# Fitting a nanobody to dimethyladenosine transferase

Exposed aromatic rings and prolines lie beside positively charged side chains at this site on an Actinomycetota dimethyladenosine transferase. A binder has to cover the greasy surface while accommodating those charges and the polar backbone nearby.

Target sequence: MSQNDKQVSASREIAASAESLFKIVADASFHPVIDGSGTVRSSTGKSEPLRLGSKFGMNMKMGLPYRLTSTVVEFEQDRRIAWQHPGKHIWRYTFEPLDEVDGKPRTLVTETFDWAPSPIKFYIEGFGWPKRHKVNMAKTLEKLDAYVTNRASAL

Starting nanobody (VHH): QVQLVESGGGVVQPGRSLRLSCAASGSISRIIVEGWYRQAPGKQRELVASIIVERGKTNYADSVKGRFTISRDNSKNTMYLQMNSLKPEDTAVYYCYAFALLWRVKDGGDFELYWGQGTQVTVSS

This is the structural model for those sequences.
Amino acid sequence: MSQNDKQVSASREIAASAESLFKIVADASFHPVIDGSGTVRSSTGKSEPLRLGSKFGMNMKMGLPYRLTSTVVEFEQDRRIAWQHPGKHIWRYTFEPLDEVDGKPRTLVTETFDWAPSPIKFYIEGFGWPKRHKVNMAKTLEKLDAYVTNRASAL
Amino acid sequence: QVQLVESGGGVVQPGRSLRLSCAASGSISRIIVEGWYRQAPGKQRELVASIIVERGKTNYADSVKGRFTISRDNSKNTMYLQMNSLKPEDTAVYYCYAFALLWRVKDGGDFELYWGQGTQVTVSS
Repeated sequence: MSQNDKQVSASREIAASAESLFKIVADASFHPVIDGSGTVRSSTGKSEPLRLGSKFGMNMKMGLPYRLTSTVVEFEQDRRIAWQHPGKHIWRYTFEPLDEVDGKPRTLVTETFDWAPSPIKFYIEGFGWPKRHKVNMAKTLEKLDAYVTNRASAL
Repeated sequence: QVQLVESGGGVVQPGRSLRLSCAASGSISRIIVEGWYRQAPGKQRELVASIIVERGKTNYADSVKGRFTISRDNSKNTMYLQMNSLKPEDTAVYYCYAFALLWRVKDGGDFELYWGQGTQVTVSS
């Protein structure tokens, strides 16, 4: 109940397999490509497939440049991945396979921003993060859809 | 790097007051949020109070509203928790925390969350 009060989500049905979509999201080098916020500039270090406990960094800009290091805290292959930012709020992706349409796989992708575990909830809520993030997550899912649809067409 | 040091804990009788301090030191560009958590024996760590440093806006747990006041001396990077009308239920280890931007030479700063070591407050008759 209170945990649900501290999260917002966006969902999109994408014409691609859960495996292919998960592979993109679980590779930090693609985060700048699909980022809907406009703040993610590049990944730090060499990109490797993420696993539970993986740490990865992003170079960000929102007026001033800054870096974020995230830790993967939830992992279920091809179904769920979540990482925690320094403020302890969590970004979660889930991938629910759906019935095929016209012989093509489809997946319901949900991105969730969860700030229940954060000691900075008052700041997060006071500066309108949840509303802004909901909009940006929807844009991220649109970019993810466009990325996989364009690559599938080129094959 | 960044250290948070609490002080001001102790043993007091019910109805008395204590003032906790949390001094921040190290290479900090800016503290964004500061506050206090507490943990009583056998219980989960709980939020007591927080402050958004730039705006001075405060937040309190319901159990301490009207009795506790959080404040800051920005010139000393020191946060305070004034605890009045103390009750046995306030007995806990009190931890300060800070969410801060640290300057890095390359690519700007990093946001980090820091915790102090804790200071014991005991309220007993």

All structures here are predicted, and each mutation's effect is inferred from the computed interface, not measured. Numbering is sequential along each chain, not an antibody scheme, and residues belong to the nanobody unless identified as the target's.

## F99->E/G108->L

In CDR3, F99 rests against target P86, G87 and I120, while G108 grazes target P65. What do glutamate and leucine do here?

The pair is computed to be strongly unfavorable, and no reliable pose emerges. Burying a charge in a nonpolar patch is a plausible cause, though L108 may contribute.

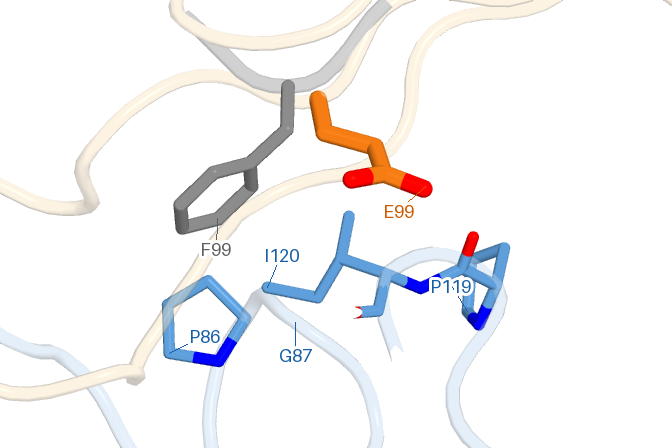
F99->E overlaid on the earlier pose near target P86, G87, P119 and I120, with the old side chain gray, the new one orange and target residues blue. Throughout, dashed lines are the polar contacts of just the one model drawn; the description keeps to bonds found in a majority of the models.

## N59->R

N59 in CDR2 lies against target F122. How does arginine fare there?

This step is computed to be highly unfavorable, leaving the nanobody's placement uncertain. Arginine may be too long or too charged for this spot.

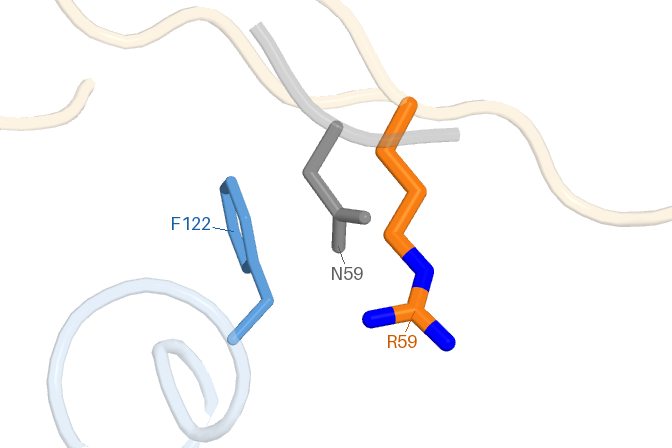
N59->R beside target F122.

## I52->V/G109->V

I52 in CDR2 touches target F122, Y123 and F127, and G109 in CDR3 shares a backbone hydrogen bond with target R67. What if both become valine?

The computed effect is neutral, and neither is kept. V109 preserves the bond, while V52 retains only target Y123. New framework contacts from L47 and W115 may offset the loss.

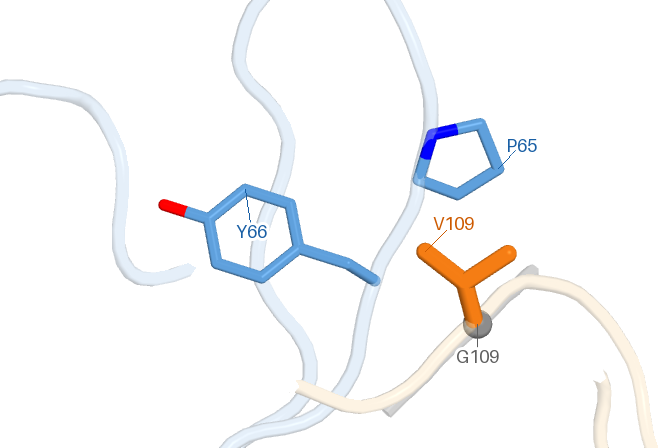
G109->V near target P65 and Y66.

## D110->E

D110 in CDR3 forms a salt bridge with target R67. Does an extra methylene matter?

It is computed to be favorable, giving a new best design so far. E110 trades the salt bridge for a hydrogen bond to target T69, perhaps through its longer reach. Framework Y37 gains a hydrogen bond to the backbone of target P119, and W115 settles against that proline.

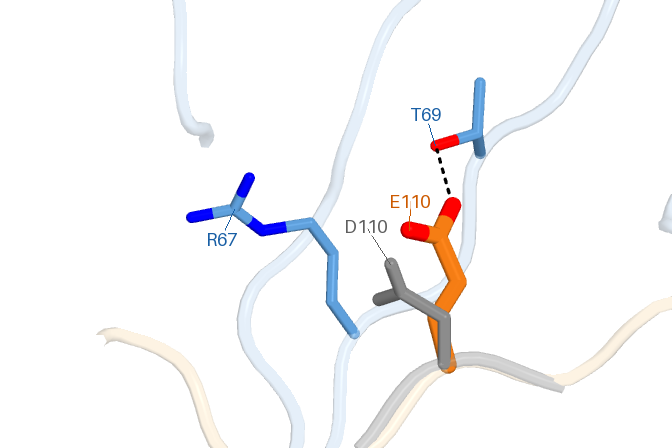
D110->E with target R67 and T69.

## T58->N/F99->I

T58 in CDR2 brushes target F122, and F99 covers target P86, G87 and I120. Can asparagine and isoleucine take over?

Together they are computed to be very unfavorable, with no dependable pose. Branched isoleucine may substitute poorly for a flat ring, but its effect cannot be separated from that of N58.

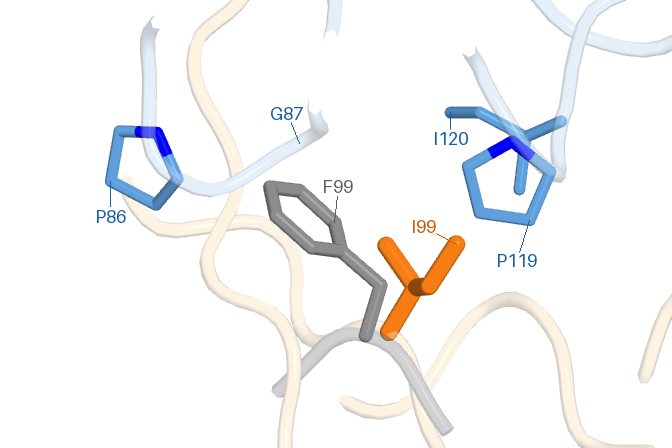
F99->I near target P86, G87, P119 and I120.

## G109->A/F111->N

G109 bonds to the backbone of target R67, while F111 in CDR3 leans on target Y66 and L68. What follows from alanine and asparagine?

The result is computed to be unfavorable. A109 keeps the bond, but N111 only skims target P86, so lost packing is the likelier cause.

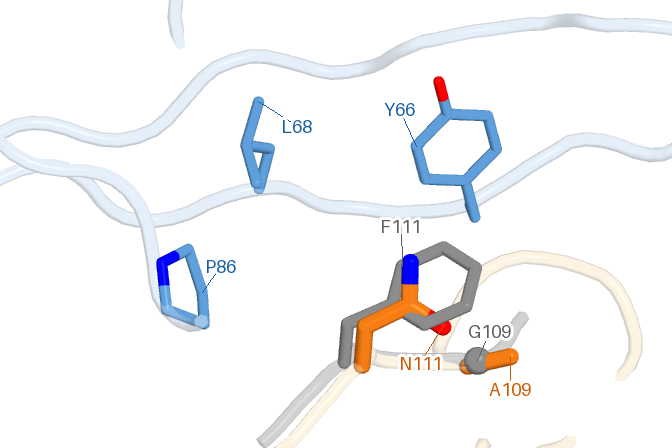
G109->A/F111->N with target Y66, L68 and P86.

## S50->E/F99->L

S50 in CDR2 just reaches target F122, and F99 sits on target P86, G87 and I120. How do glutamate and leucine compare?

They are computed to be strongly unfavorable, and the complex has no trustworthy arrangement. A charge beside the target's ring, the loss of the binder's ring, or both could be responsible.

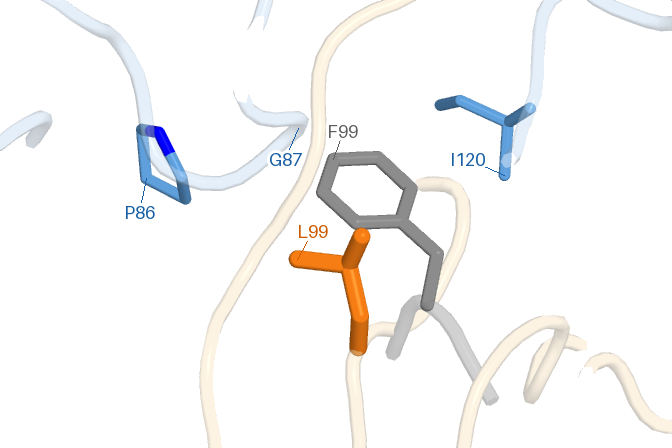
F99->L near target P86, G87 and I120.

## K57->S

K57 in CDR2 contacts target F122. What does shortening it to serine do?

The mutation is computed to be neutral and is not kept. S57 still meets that ring, suggesting that lysine's length and charge are dispensable.

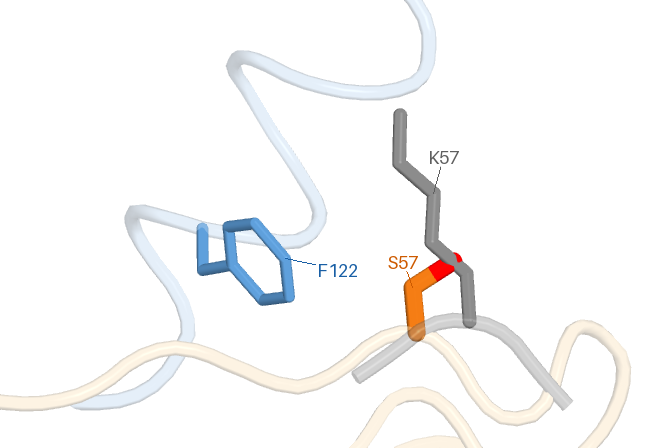
K57->S beside target F122.

## D107->R/F111->N

D107 in CDR3 grazes target Y66, and F111 presses on target Y66 and L68. What happens with arginine and asparagine?

This combination is computed to be unfavorable. R107 lies against target R67, bringing like charges together, while N111 makes only glancing contacts. Repulsion and lost packing may both count.

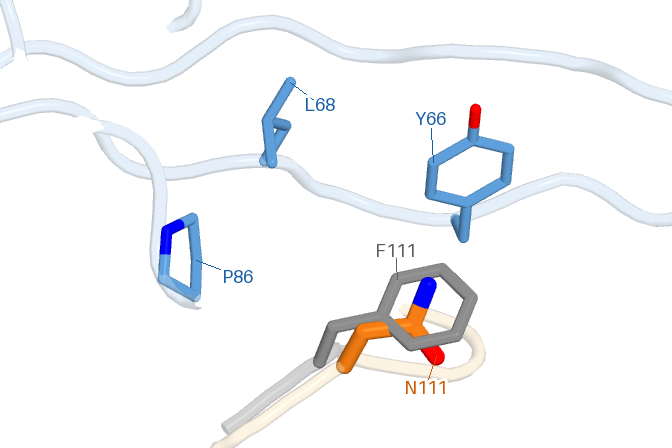
F111->N near target Y66, L68 and P86.

## K57->S/F111->Q

With K57 against target F122 and F111 against target Y66 and L68, what do serine and glutamine offer?

The step is computed to be favorable, and both mutations carry forward. S57 keeps its contact. Q111 preserves the packing and adds a backbone-to-backbone hydrogen bond with target R67. Since K57->S alone is neutral, glutamine probably supplies the gain, reaching surfaces that the shorter asparagine misses.

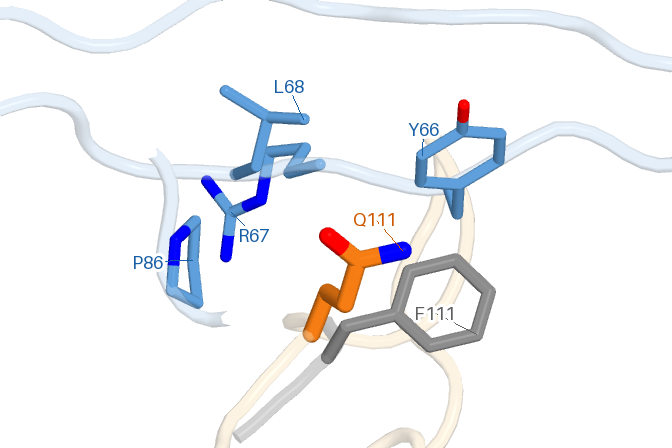
F111->Q with target Y66, R67, L68 and P86.

## I32->L/V105->S

I32 in CDR1 meets target Y123, and V105 in CDR3 meets target R67. What changes with leucine and serine?

Computed to be favorable, this variant becomes the best design so far. L32 stays on target Y123, while S105 has no lasting contact. S50, Y97 and F99 gain packing against target F122, I120 and Y123 respectively, although S57 loses its contact and Y97 a hydrogen bond. A snugger fit may explain the gain, but neither mutation can be credited alone.

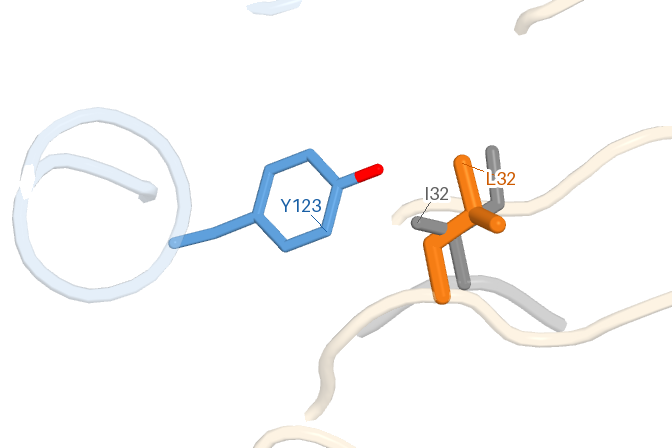
I32->L beside target Y123.

## R55->I/F99->L

R55 in CDR2 hydrogen-bonds to the backbone of target G126 and rests on target F127. F99 spans target P86, G87, I120 and Y123. Can two aliphatic side chains do these jobs?

The exchange is computed to be unfavorable. I55 loses the bond and most of its packing, L99 lets go of target P86 and G87, and Q111 slips off target Y66 and L68. Any of these losses could matter.

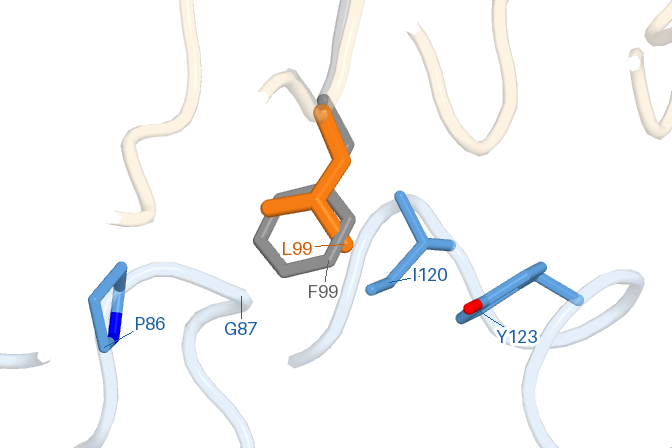
F99->L with target P86, G87, I120 and Y123.

## E110->D/L113->F

E110 touches target R67 and bonds to target T69, while L113 in CDR3 lies on target K88 and P119. What comes of a shorter acid and a larger hydrophobe?

The effect is computed to be sharply unfavorable. D110 forms a salt bridge with target R67, F113 shifts from target K88 toward target I120, and S50, Y97 and F99 lose their recently gained contacts. The bulkier ring may displace its neighbors.

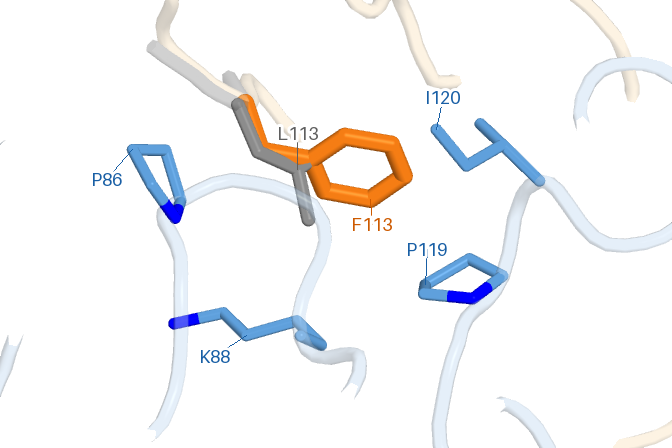
L113->F near target P86, K88, P119 and I120.

## L102->V

L102 in CDR3 has no persistent contact with the target. Does valine make a difference?

Essentially no change is computed, so leucine stays. V102 also makes no stable contact, which probably explains the indifference.

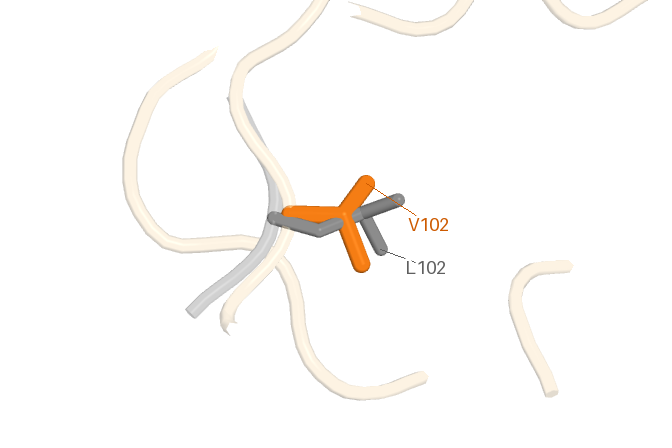
L102->V, with no target residue near enough to draw.

## E110->D

E110 lies along target R67 and bonds to target T69. What does aspartate do by itself?

It is computed to be neutral, and glutamate is retained. D110 merely brushes target R67, so the contacts do not explain why the earlier preference for glutamate disappears. The result implicates L113->F, alone or in combination, in the large penalty for E110->D/L113->F.

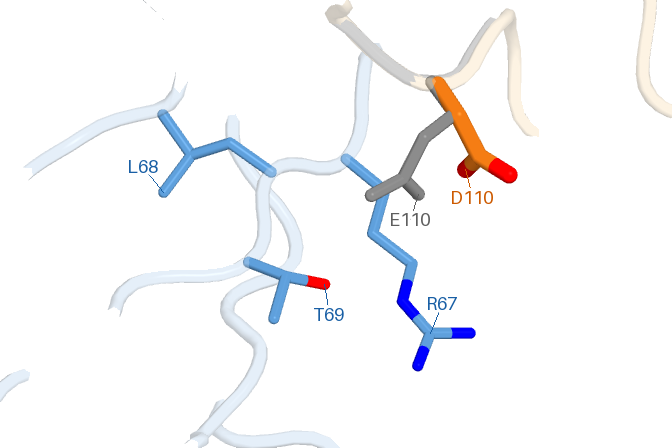
E110->D with target R67, L68 and T69.

## Y97->F/D107->W

Y97 in CDR3 sits against target I120, and D107 skims target P65 and Y66. How do phenylalanine and tryptophan fare?

These mutations are computed to be unfavorable. F97 keeps its contact, W107 hardly reaches target P65, and S57 replaces S50 against target F122. The cause is unclear, though a lost hydroxyl or an exposed tryptophan could contribute.

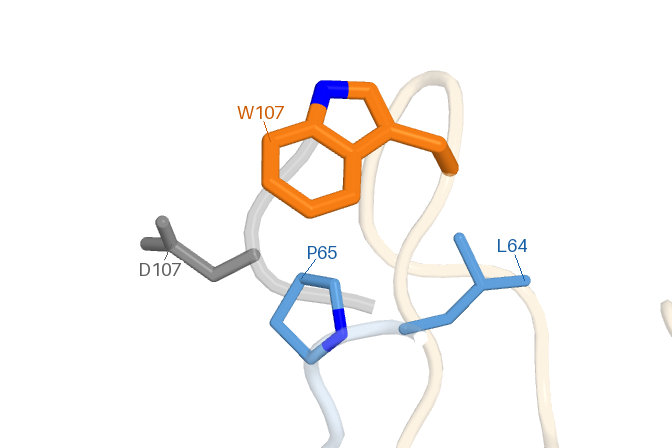
D107->W near target L64 and P65, with the earlier binder overlaid on the new pose.

## L32->Y/L113->R

L32 touches target Y123, and L113 touches target K88 and P119. What if these leucines become tyrosine and arginine?

The pair is computed to be strongly unfavorable and yields no convincing pose. R113 may be repelled by target K88, and Y32 may crowd target Y123.

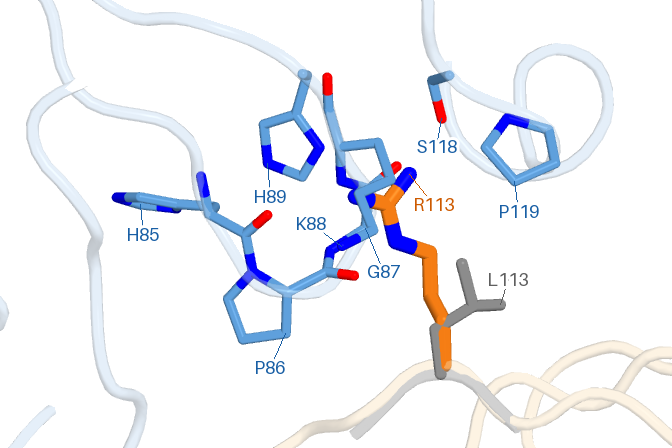
L113->R overlaid on the earlier pose, near target residues including P86, K88 and P119.

## The resulting design and its interface

The best design overall carries I32->L/K57->S/V105->S/D110->E/F111->Q. It is computed to be far more favorable than the start, with a confidently predicted interface.

Final sequence: QVQLVESGGGVVQPGRSLRLSCAASGSISRILVEGWYRQAPGKQRELVASIIVERGSTNYADSVKGRFTISRDNSKNTMYLQMNSLKPEDTAVYYCYAFALLWRSKDGGEQELYWGQGTQVTVSS

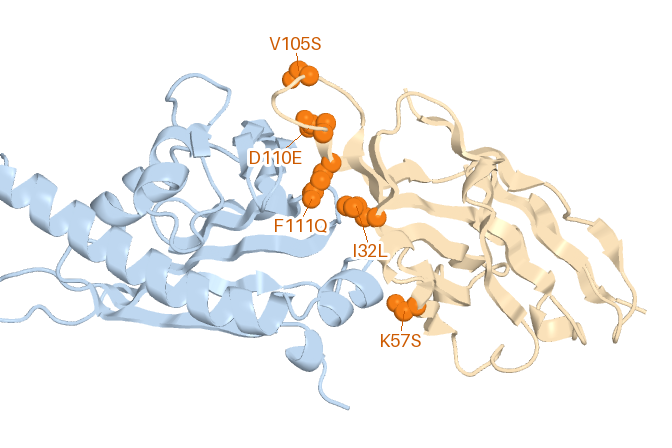
The final complex, with the target pale blue, the nanobody pale orange and the mutated side chains as orange spheres.

What does this target want from a binder?

The predictions favor nonpolar cover for the target's I120, F122, Y123 and F127, supplied by L32, V33, I52 and Y97, with small polar S50 and N59 alongside. They favor phenylalanine at 99, although every replacement comes with a second mutation. Leucine at 113 joins framework Y37 and W115 around target P119.

Hydrogen bonds complete the modelled interface. R55 reaches the backbone of target G126, while G109 and Q111 pair with that of target R67. Position 111 appears to need enough length to pack, with glutamine preferred. Either acid serves at 110 in the final design, and positions 57 and 102 tolerate smaller residues.

The predictions disfavor arginine at 59 and extra bulk at 113. Less certainly, because the mutations are paired, they argue against acids at 50 or 99, asparagine at 111, and added positive charge near target R67 or K88.